# Fitting a nanobody to a PaaI family thioesterase

How can a binder cover greasy side chains while satisfying the charged and polar groups beside them? This site on a PaaI family thioesterase from Acidobacteriota poses that problem across helices and loops.

Target sequence: MEGTIMNDLKEKALEIFRRVPYINLLQMELIEVKPGAATLELKIRDELKQPQGLLHGGAISSLIDTATAFAAATMLENGENAFTSNLTVHFLRSVKEGKVICKAKVIKSGKRLITVSADVLNESDELVATSLTSYSRN

Starting nanobody: EVQLQASGGGLVQPGGSLRLSCAASGIDLNFYSMSWYRQAPGKQREVVATILSSGSTQYQDSVEGRFTISRDMAKNTVYLQMNSLKPEDTAVYFCNALNLNNINADYWGQGTQVTVSS

Predicted structure:
Amino acid sequence: MEGTIMNDLKEKALEIFRRVPYINLLQMELIEVKPGAATLELKIRDELKQPQGLLHGGAISSLIDTATAFAAATMLENGENAFTSNLTVHFLRSVKEGKVICKAKVIKSGKRLITVSADVLNESDELVATSLTSYSRN
Amino acid sequence: EVQLQASGGGLVQPGGSLRLSCAASGIDLNFYSMSWYRQAPGKQREVVATILSSGSTQYQDSVEGRFTISRDMAKNTVYLQMNSLKPEDTAVYFCNALNLNNINADYWGQGTQVTVSS
């Protein structure tokens, strides 16, 4: 019984979510995680807005960095670690209210580098940002 | 091989104290978040206390102020000091090691029984 509950990939990700202070500071929510992919959600709050009332690019970048990290981590073997080596974000559409959804997908899991793409969508499924990230593994 | 050896459980009266130990081998505490979980009969396993690799601690509301998680880096051991014990603290206690940057590096120790009863 005990090991079965903790074998679910989503259950393991939720334990990490509970423990990571930054995830809780931004109130990011886990929607889905599977081998090579992760989907996270962020509700837009006044604290996350830039001075003109739009969701801050830093908050979008934080959502991407977190989602792509989970996607990349699913590719790791025991004893490995992975760290962000590059985060490139293209901001394509502003958003003021509601929530955004970040969908991250591993496009290559190499020997030294894991490359992950991510798209951030608004509630109308319009592309808010797109990114390519790299994780060094060792 | 990673091994987590939990010990220190027992029978204690309400208001008493116990200290649980979790001796770790095969992992580096600088890279792992260590937690104590508990599971009472008929209930889901729940996190009680966590010490992050940074040394920062987190507690379940019902134990905050009564329980203290700590570690000894030289002994590679994590402790849970449990004071002012209540009957509702009765459970099997488990230690857990989780690498917050590697979802696949998740290890569990054997449980140790804590019983708080008059």

Every structure here is computed, and every binding outcome is inferred from those structures rather than measured. Numbering is sequential along each chain, not an antibody scheme, and residues belong to the nanobody unless marked as the target's.

Initially, Ser33, Ser35, Tyr37 and Asn96 hydrogen-bond to target Arg19, while the third binding loop, CDR3, reaches across the helices. Each trial modifies the incumbent, the best design so far.

## Trial 1: asparagine 96 to tryptophan, asparagine 99 to alanine, isoleucine 103 to histidine

What follows from changing size and polarity along CDR3?

Prediction: The variant ranks far lower. In the incumbent, Asn96 and Asn99 hydrogen-bond to target Arg19 and Asn81 respectively, and Ile103 nestles between helices. No reliable pose emerges, and no replacement can be blamed individually.

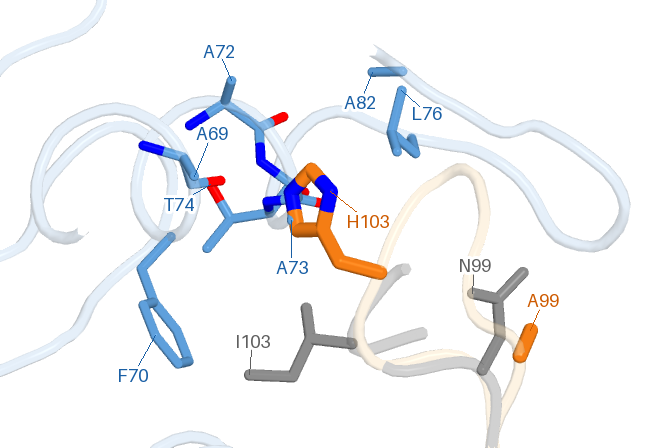
Isoleucine 103 to histidine and asparagine 99 to alanine on the incumbent's pose (old gray, new orange), with target Phe70, Ala73 and Thr74 in blue. Throughout, dashed lines are the polar contacts of just the one model drawn; the description keeps to bonds found in a majority of the models.

## Trial 2: isoleucine 103 to proline

Can proline stand in for a branched hydrocarbon?

Prediction: The effect is strongly negative. Ile103 lies against target Leu9, Lys12, Ala13, Ile16, Ala73 and Thr74, whereas the variant cannot be placed confidently. Proline probably fills this largely nonpolar patch poorly and constrains the loop.

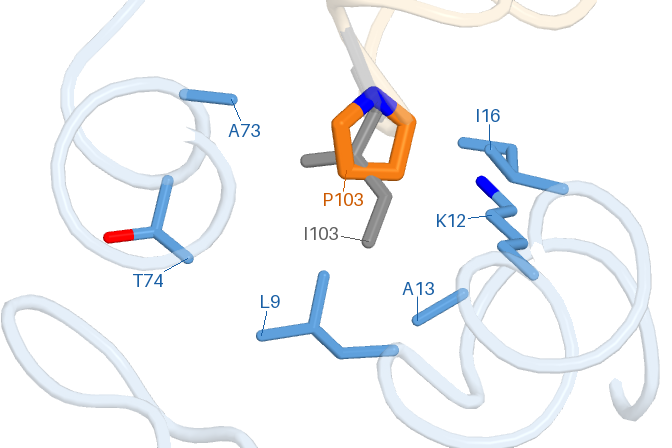
Isoleucine 103 to proline, with target Leu9, Ile16 and Ala73.

## Trial 3: leucine 98 to phenylalanine, leucine 100 to asparagine, aspartate 106 to asparagine

How do a ring and two amides suit CDR3?

Prediction: They are predicted to diminish binding sharply. Both leucines contact target Ile16 and Arg19, while Asp106 grazes target Lys12. Disrupted hydrophobic packing is plausible, but no dependable pose shows it.

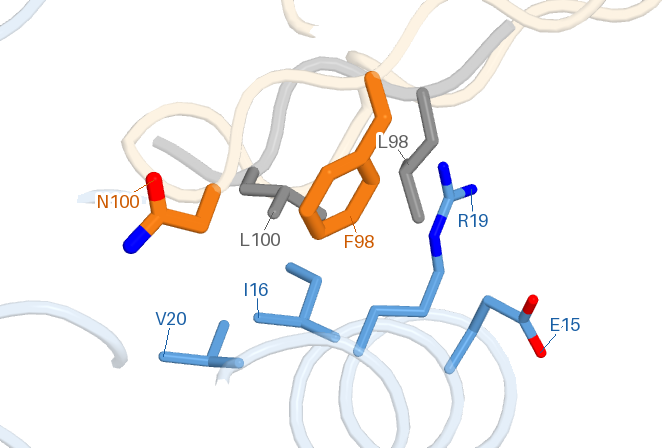
Leucine 98 to phenylalanine and leucine 100 to asparagine, with target Ile16 and Arg19.

## Trial 4: threonine 50 to tryptophan, leucine 100 to phenylalanine, isoleucine 103 to phenylalanine

What happens when packing residues become aromatic?

Prediction: This design ranks much lower. Thr50 in CDR2 rests on target Arg19, and Leu100 and Ile103 already meet the target. Rings may crowd these contacts, although the variant's placement is uncertain.

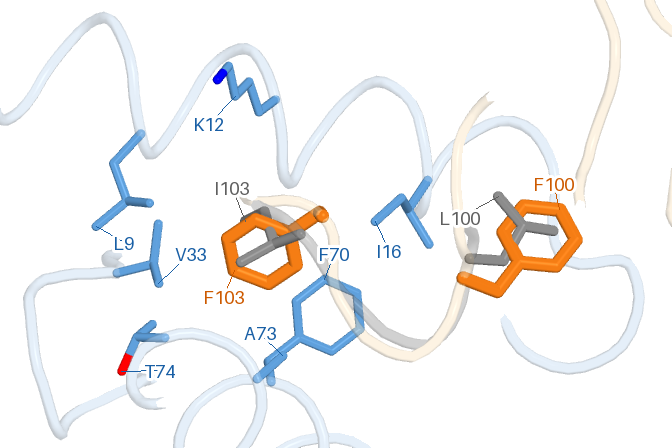
Leucine 100 and isoleucine 103 to phenylalanine, with target Ile16 and Phe70.

## Trial 5: asparagine 30 to serine

Does a smaller polar residue in CDR1 matter?

Prediction: The ranking is essentially unchanged. Neither residue touches the target consistently, and the incumbent stays.

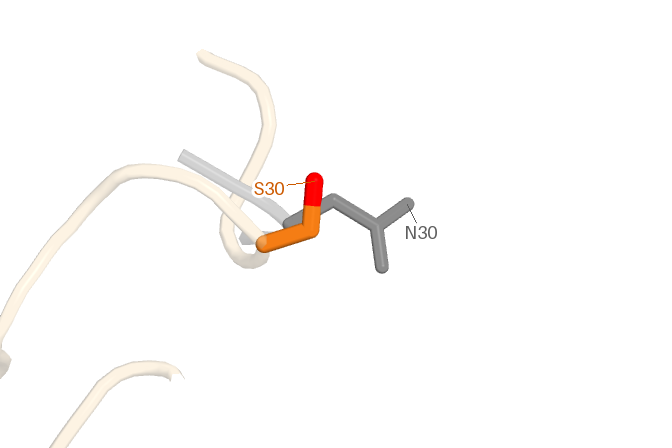
Asparagine 30 to serine, with no target residue nearby.

## Trial 6: aspartate 106 to valine

How does a hydrocarbon compare with an acid here?

Prediction: Valine ranks lower. It packs against target Lys12, which aspartate only brushes. Losing negative charge near the lysine may outweigh that added contact.

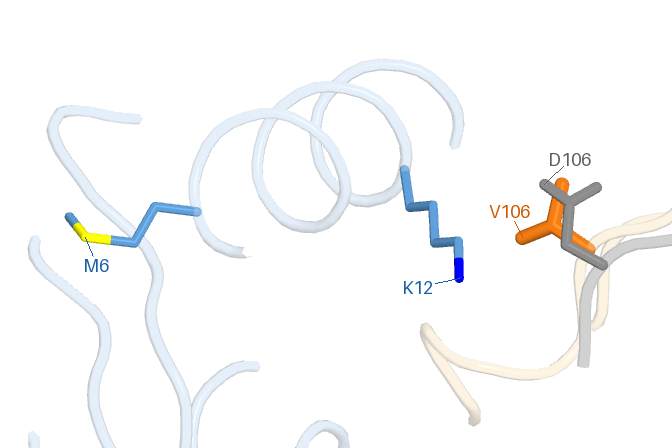
Aspartate 106 to valine, with target Met6 and Lys12.

## Trial 7: leucine 98 to methionine, asparagine 101 to phenylalanine, aspartate 106 to serine

What does this reshaping of CDR3 do?

Prediction: The effect is negative. Met98 keeps target Glu15 and Arg19 but loses target Ile16. Phe101, like asparagine, only skims the surface, and Ser106 loses the faint contact with target Lys12. Either loss could contribute.

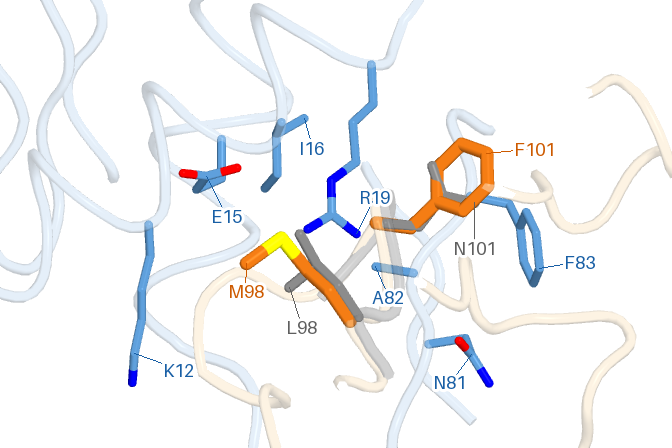
Leucine 98 to methionine and asparagine 101 to phenylalanine, with target Ile16 and Ala82.

## Trial 8: glutamine 58 to lysine, leucine 98 to methionine, asparagine 104 to arginine

How do longer, flexible side chains fare?

Prediction: Together they rank lower. Position 58 in CDR2 shifts its hydrogen bond from the backbone of target Arg19 to that of Arg18. Met98 again loses target Ile16. Asn104 bonds to the backbone of target Thr74 and Leu76, but Arg104 retains only the latter. The individual costs remain unresolved.

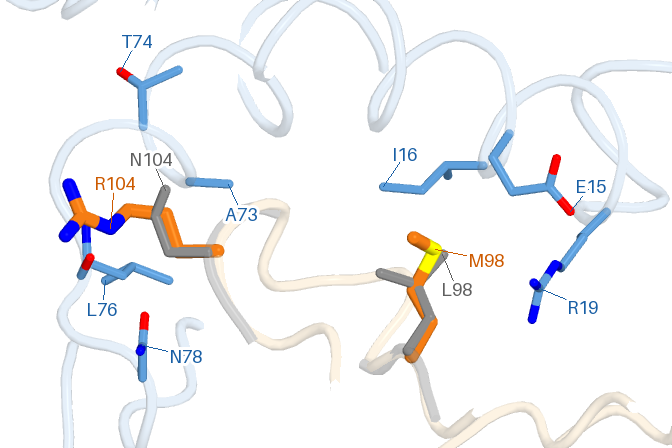
Asparagine 104 to arginine and leucine 98 to methionine, with target Ile16 and Leu76.

## Trial 9: leucine 98 to proline, alanine 105 to phenylalanine, aspartate 106 to methionine

Do these nonpolar replacements suit CDR3?

Prediction: They are expected to diminish binding greatly. Leu98 packs against a target helix, while Ala105 and Asp106 lightly touch target Asn78 and Lys12 respectively. Proline might distort the loop, but the variant yields no trustworthy pose.

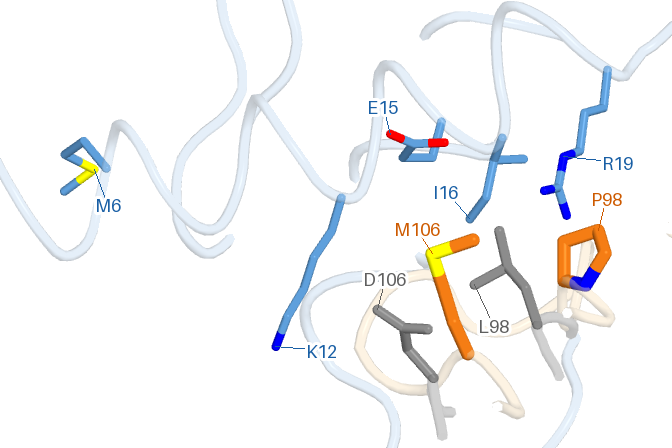
Leucine 98 to proline and aspartate 106 to methionine, with target Lys12 and Ile16.

## Trial 10: threonine 50 to glutamine

What does a longer polar side chain do in CDR2?

Prediction: It ranks lower. Glutamine keeps threonine's packing against target Arg19 and adds a hydrogen bond to it, so the contacts do not explain the decline.

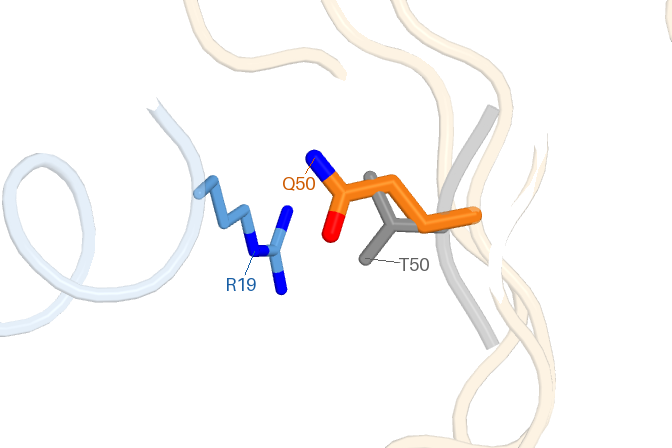
Threonine 50 to glutamine, with target Arg19.

## Trial 11: leucine 52 to phenylalanine, asparagine 96 to methionine, asparagine 104 to isoleucine

How does a greasier binding surface compare?

Prediction: The effect is strongly negative. Leu52 contacts target Pro21, and the asparagines bond to target Arg19 and the target backbone. Lost hydrogen bonding may matter, but without a credible pose or separate replacements, the cause stays open.

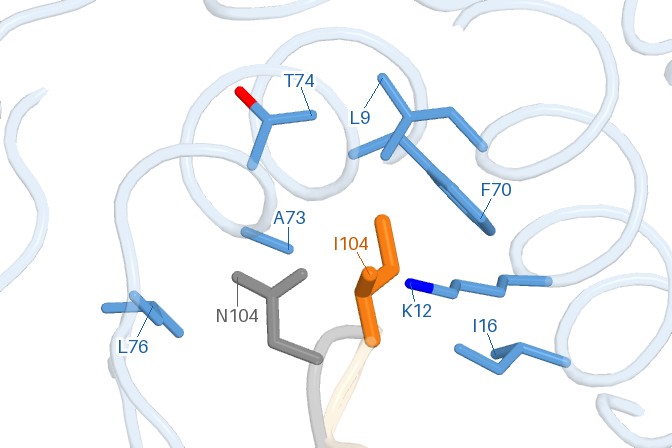
Asparagine 104 to isoleucine, with target Thr74 and Leu76.

## Trial 12: serine 35 to valine, threonine 50 to glutamine, leucine 100 to methionine

What comes of one replacement in each binding loop?

Prediction: The combination ranks far lower. All the original residues contact target Arg19, and the variant has no convincing placement. Valine lacks serine's hydrogen-bonding hydroxyl, which may compound the cost of Gln50.

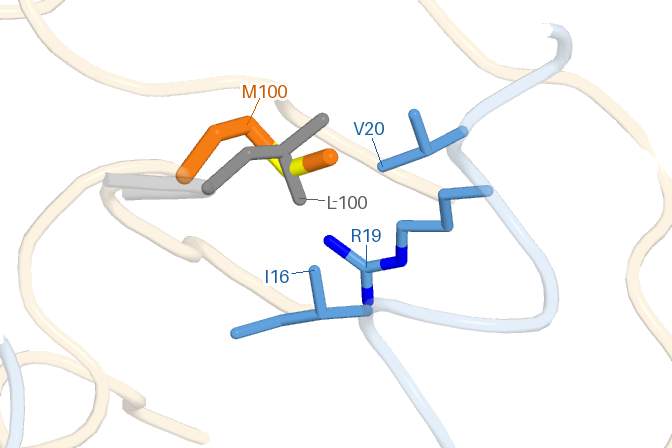
Leucine 100 to methionine, with target Ile16, Arg19 and Val20.

## Trial 13: leucine 29 to isoleucine, asparagine 104 to methionine, alanine 105 to aspartate

What if CDR3 polarity shifts alongside a conservative CDR1 replacement?

Prediction: The trio is predicted to boost binding and becomes the incumbent. Met104 trades asparagine's hydrogen bonds for packing against target Thr74 and Leu76, while its backbone bonds to target Asn78. Where alanine only grazed target Asn78, Asp105 packs against it and bonds to the backbone of target Gly79.

Elsewhere, target Lys12 gains a salt bridge with Asp106 and a hydrogen bond with Ile103's backbone, and Tyr107 bonds to target Asn78. Position 29 has no steady contact either way. Closer CDR3 engagement is a likely explanation, though no replacement is isolated.

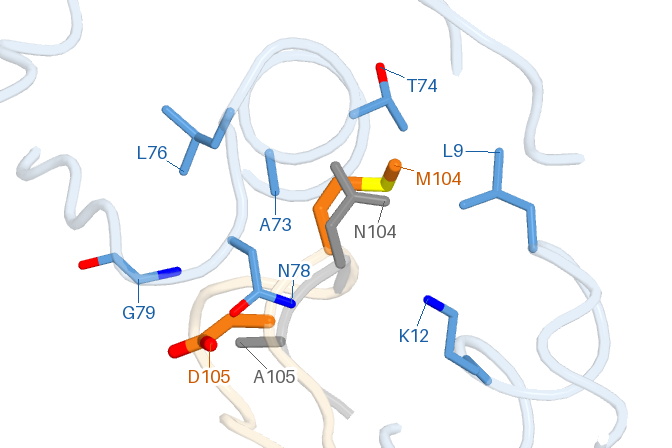
Asparagine 104 to methionine and alanine 105 to aspartate, with target Leu76, Asn78 and Gly79.

## Trial 14: phenylalanine 31 to serine

Does exchanging a CDR1 ring for a hydroxyl matter?

Prediction: Serine ranks higher and is carried forward. Neither residue contacts the target steadily, and Tyr107 loses its bond to target Asn78, so the contacts leave this gain unexplained.

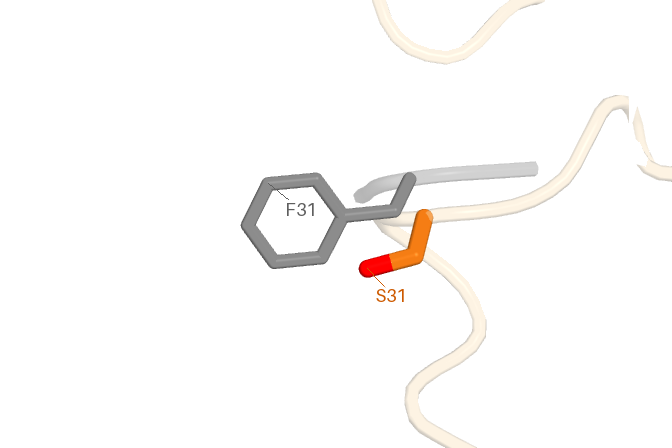
Phenylalanine 31 to serine, with no target residue nearby.

## Trial 15: leucine 52 to isoleucine

What does moving a methyl branch in CDR2 do?

Prediction: The effect is positive, and Ile52 joins the incumbent. By now Leu52 leans on target Arg19, whereas isoleucine meets target Pro21. Gln58 shifts its packing from target Arg19 to Arg18 and bonds to that residue's backbone. Branching nearer the main chain may fit the proline ring better.

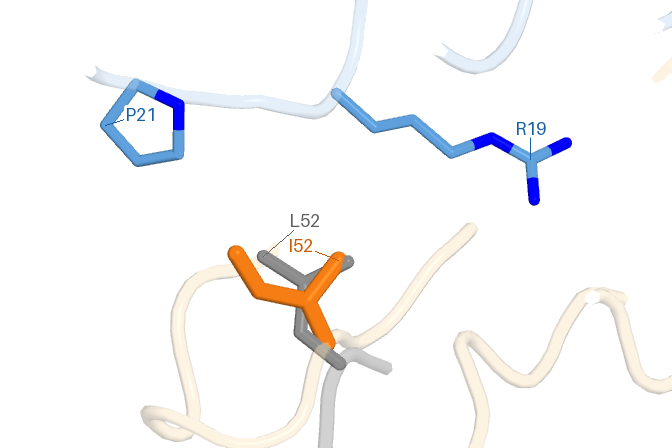
Leucine 52 to isoleucine, with target Arg19 and Pro21.

## Trial 16: leucine 100 to phenylalanine

How does this aromatic replacement fare alone?

Prediction: It ranks far lower, so leucine stays. Leu100 fits against target Ile16, Arg19 and Val20, while the variant lacks a reliable pose. The rigid ring probably mismatches that space.

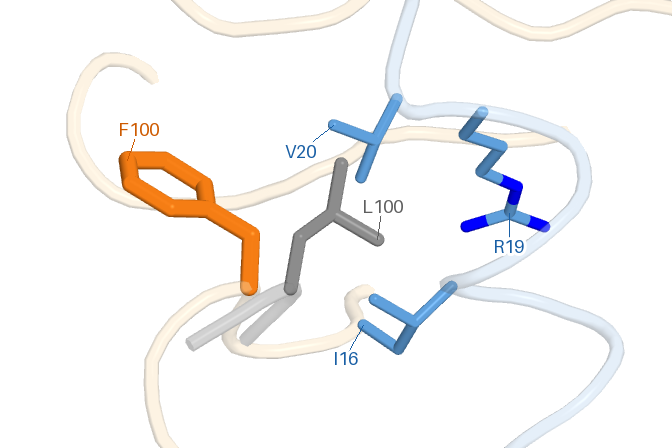
Leucine 100 to phenylalanine, with target Ile16, Arg19 and Val20.

## What this target wants

The best design comes from trial 15 and ranks far higher than the start. It carries Ile29, Ser31, Ile52, Met104 and Asp105, and its interface is confidently predicted.

Final nanobody: EVQLQASGGGLVQPGGSLRLSCAASGIDINSYSMSWYRQAPGKQREVVATIISSGSTQYQDSVEGRFTISRDMAKNTVYLQMNSLKPEDTAVYFCNALNLNNIMDDYWGQGTQVTVSS

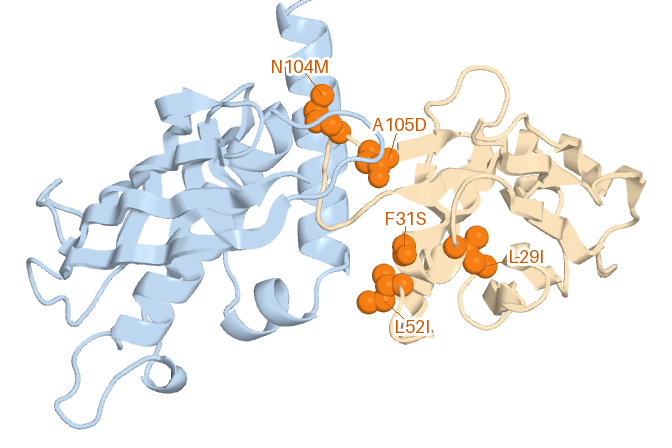
The final complex, with target pale blue, nanobody pale orange and replaced side chains as orange spheres.

The predictions favor hydroxyl groups from Ser33, Ser35 and Tyr37 around target Arg19, with compact Thr50 alongside. They favor branched aliphatic packing: Leu98 and Leu100 on target Ile16, Ile103 between the helices, and Ile52 on target Pro21. Along the target loop from Leu76 to Glu80, the preferred combination pairs Met104's packing with hydrogen bonds from Asn102 and Asp105 to the target backbone. Acidic Asp106 complements target Lys12.

The predictions argue against phenylalanine at 100, proline at 103, glutamine at 50 and valine at 106. The last two show that an added contact need not improve predicted binding.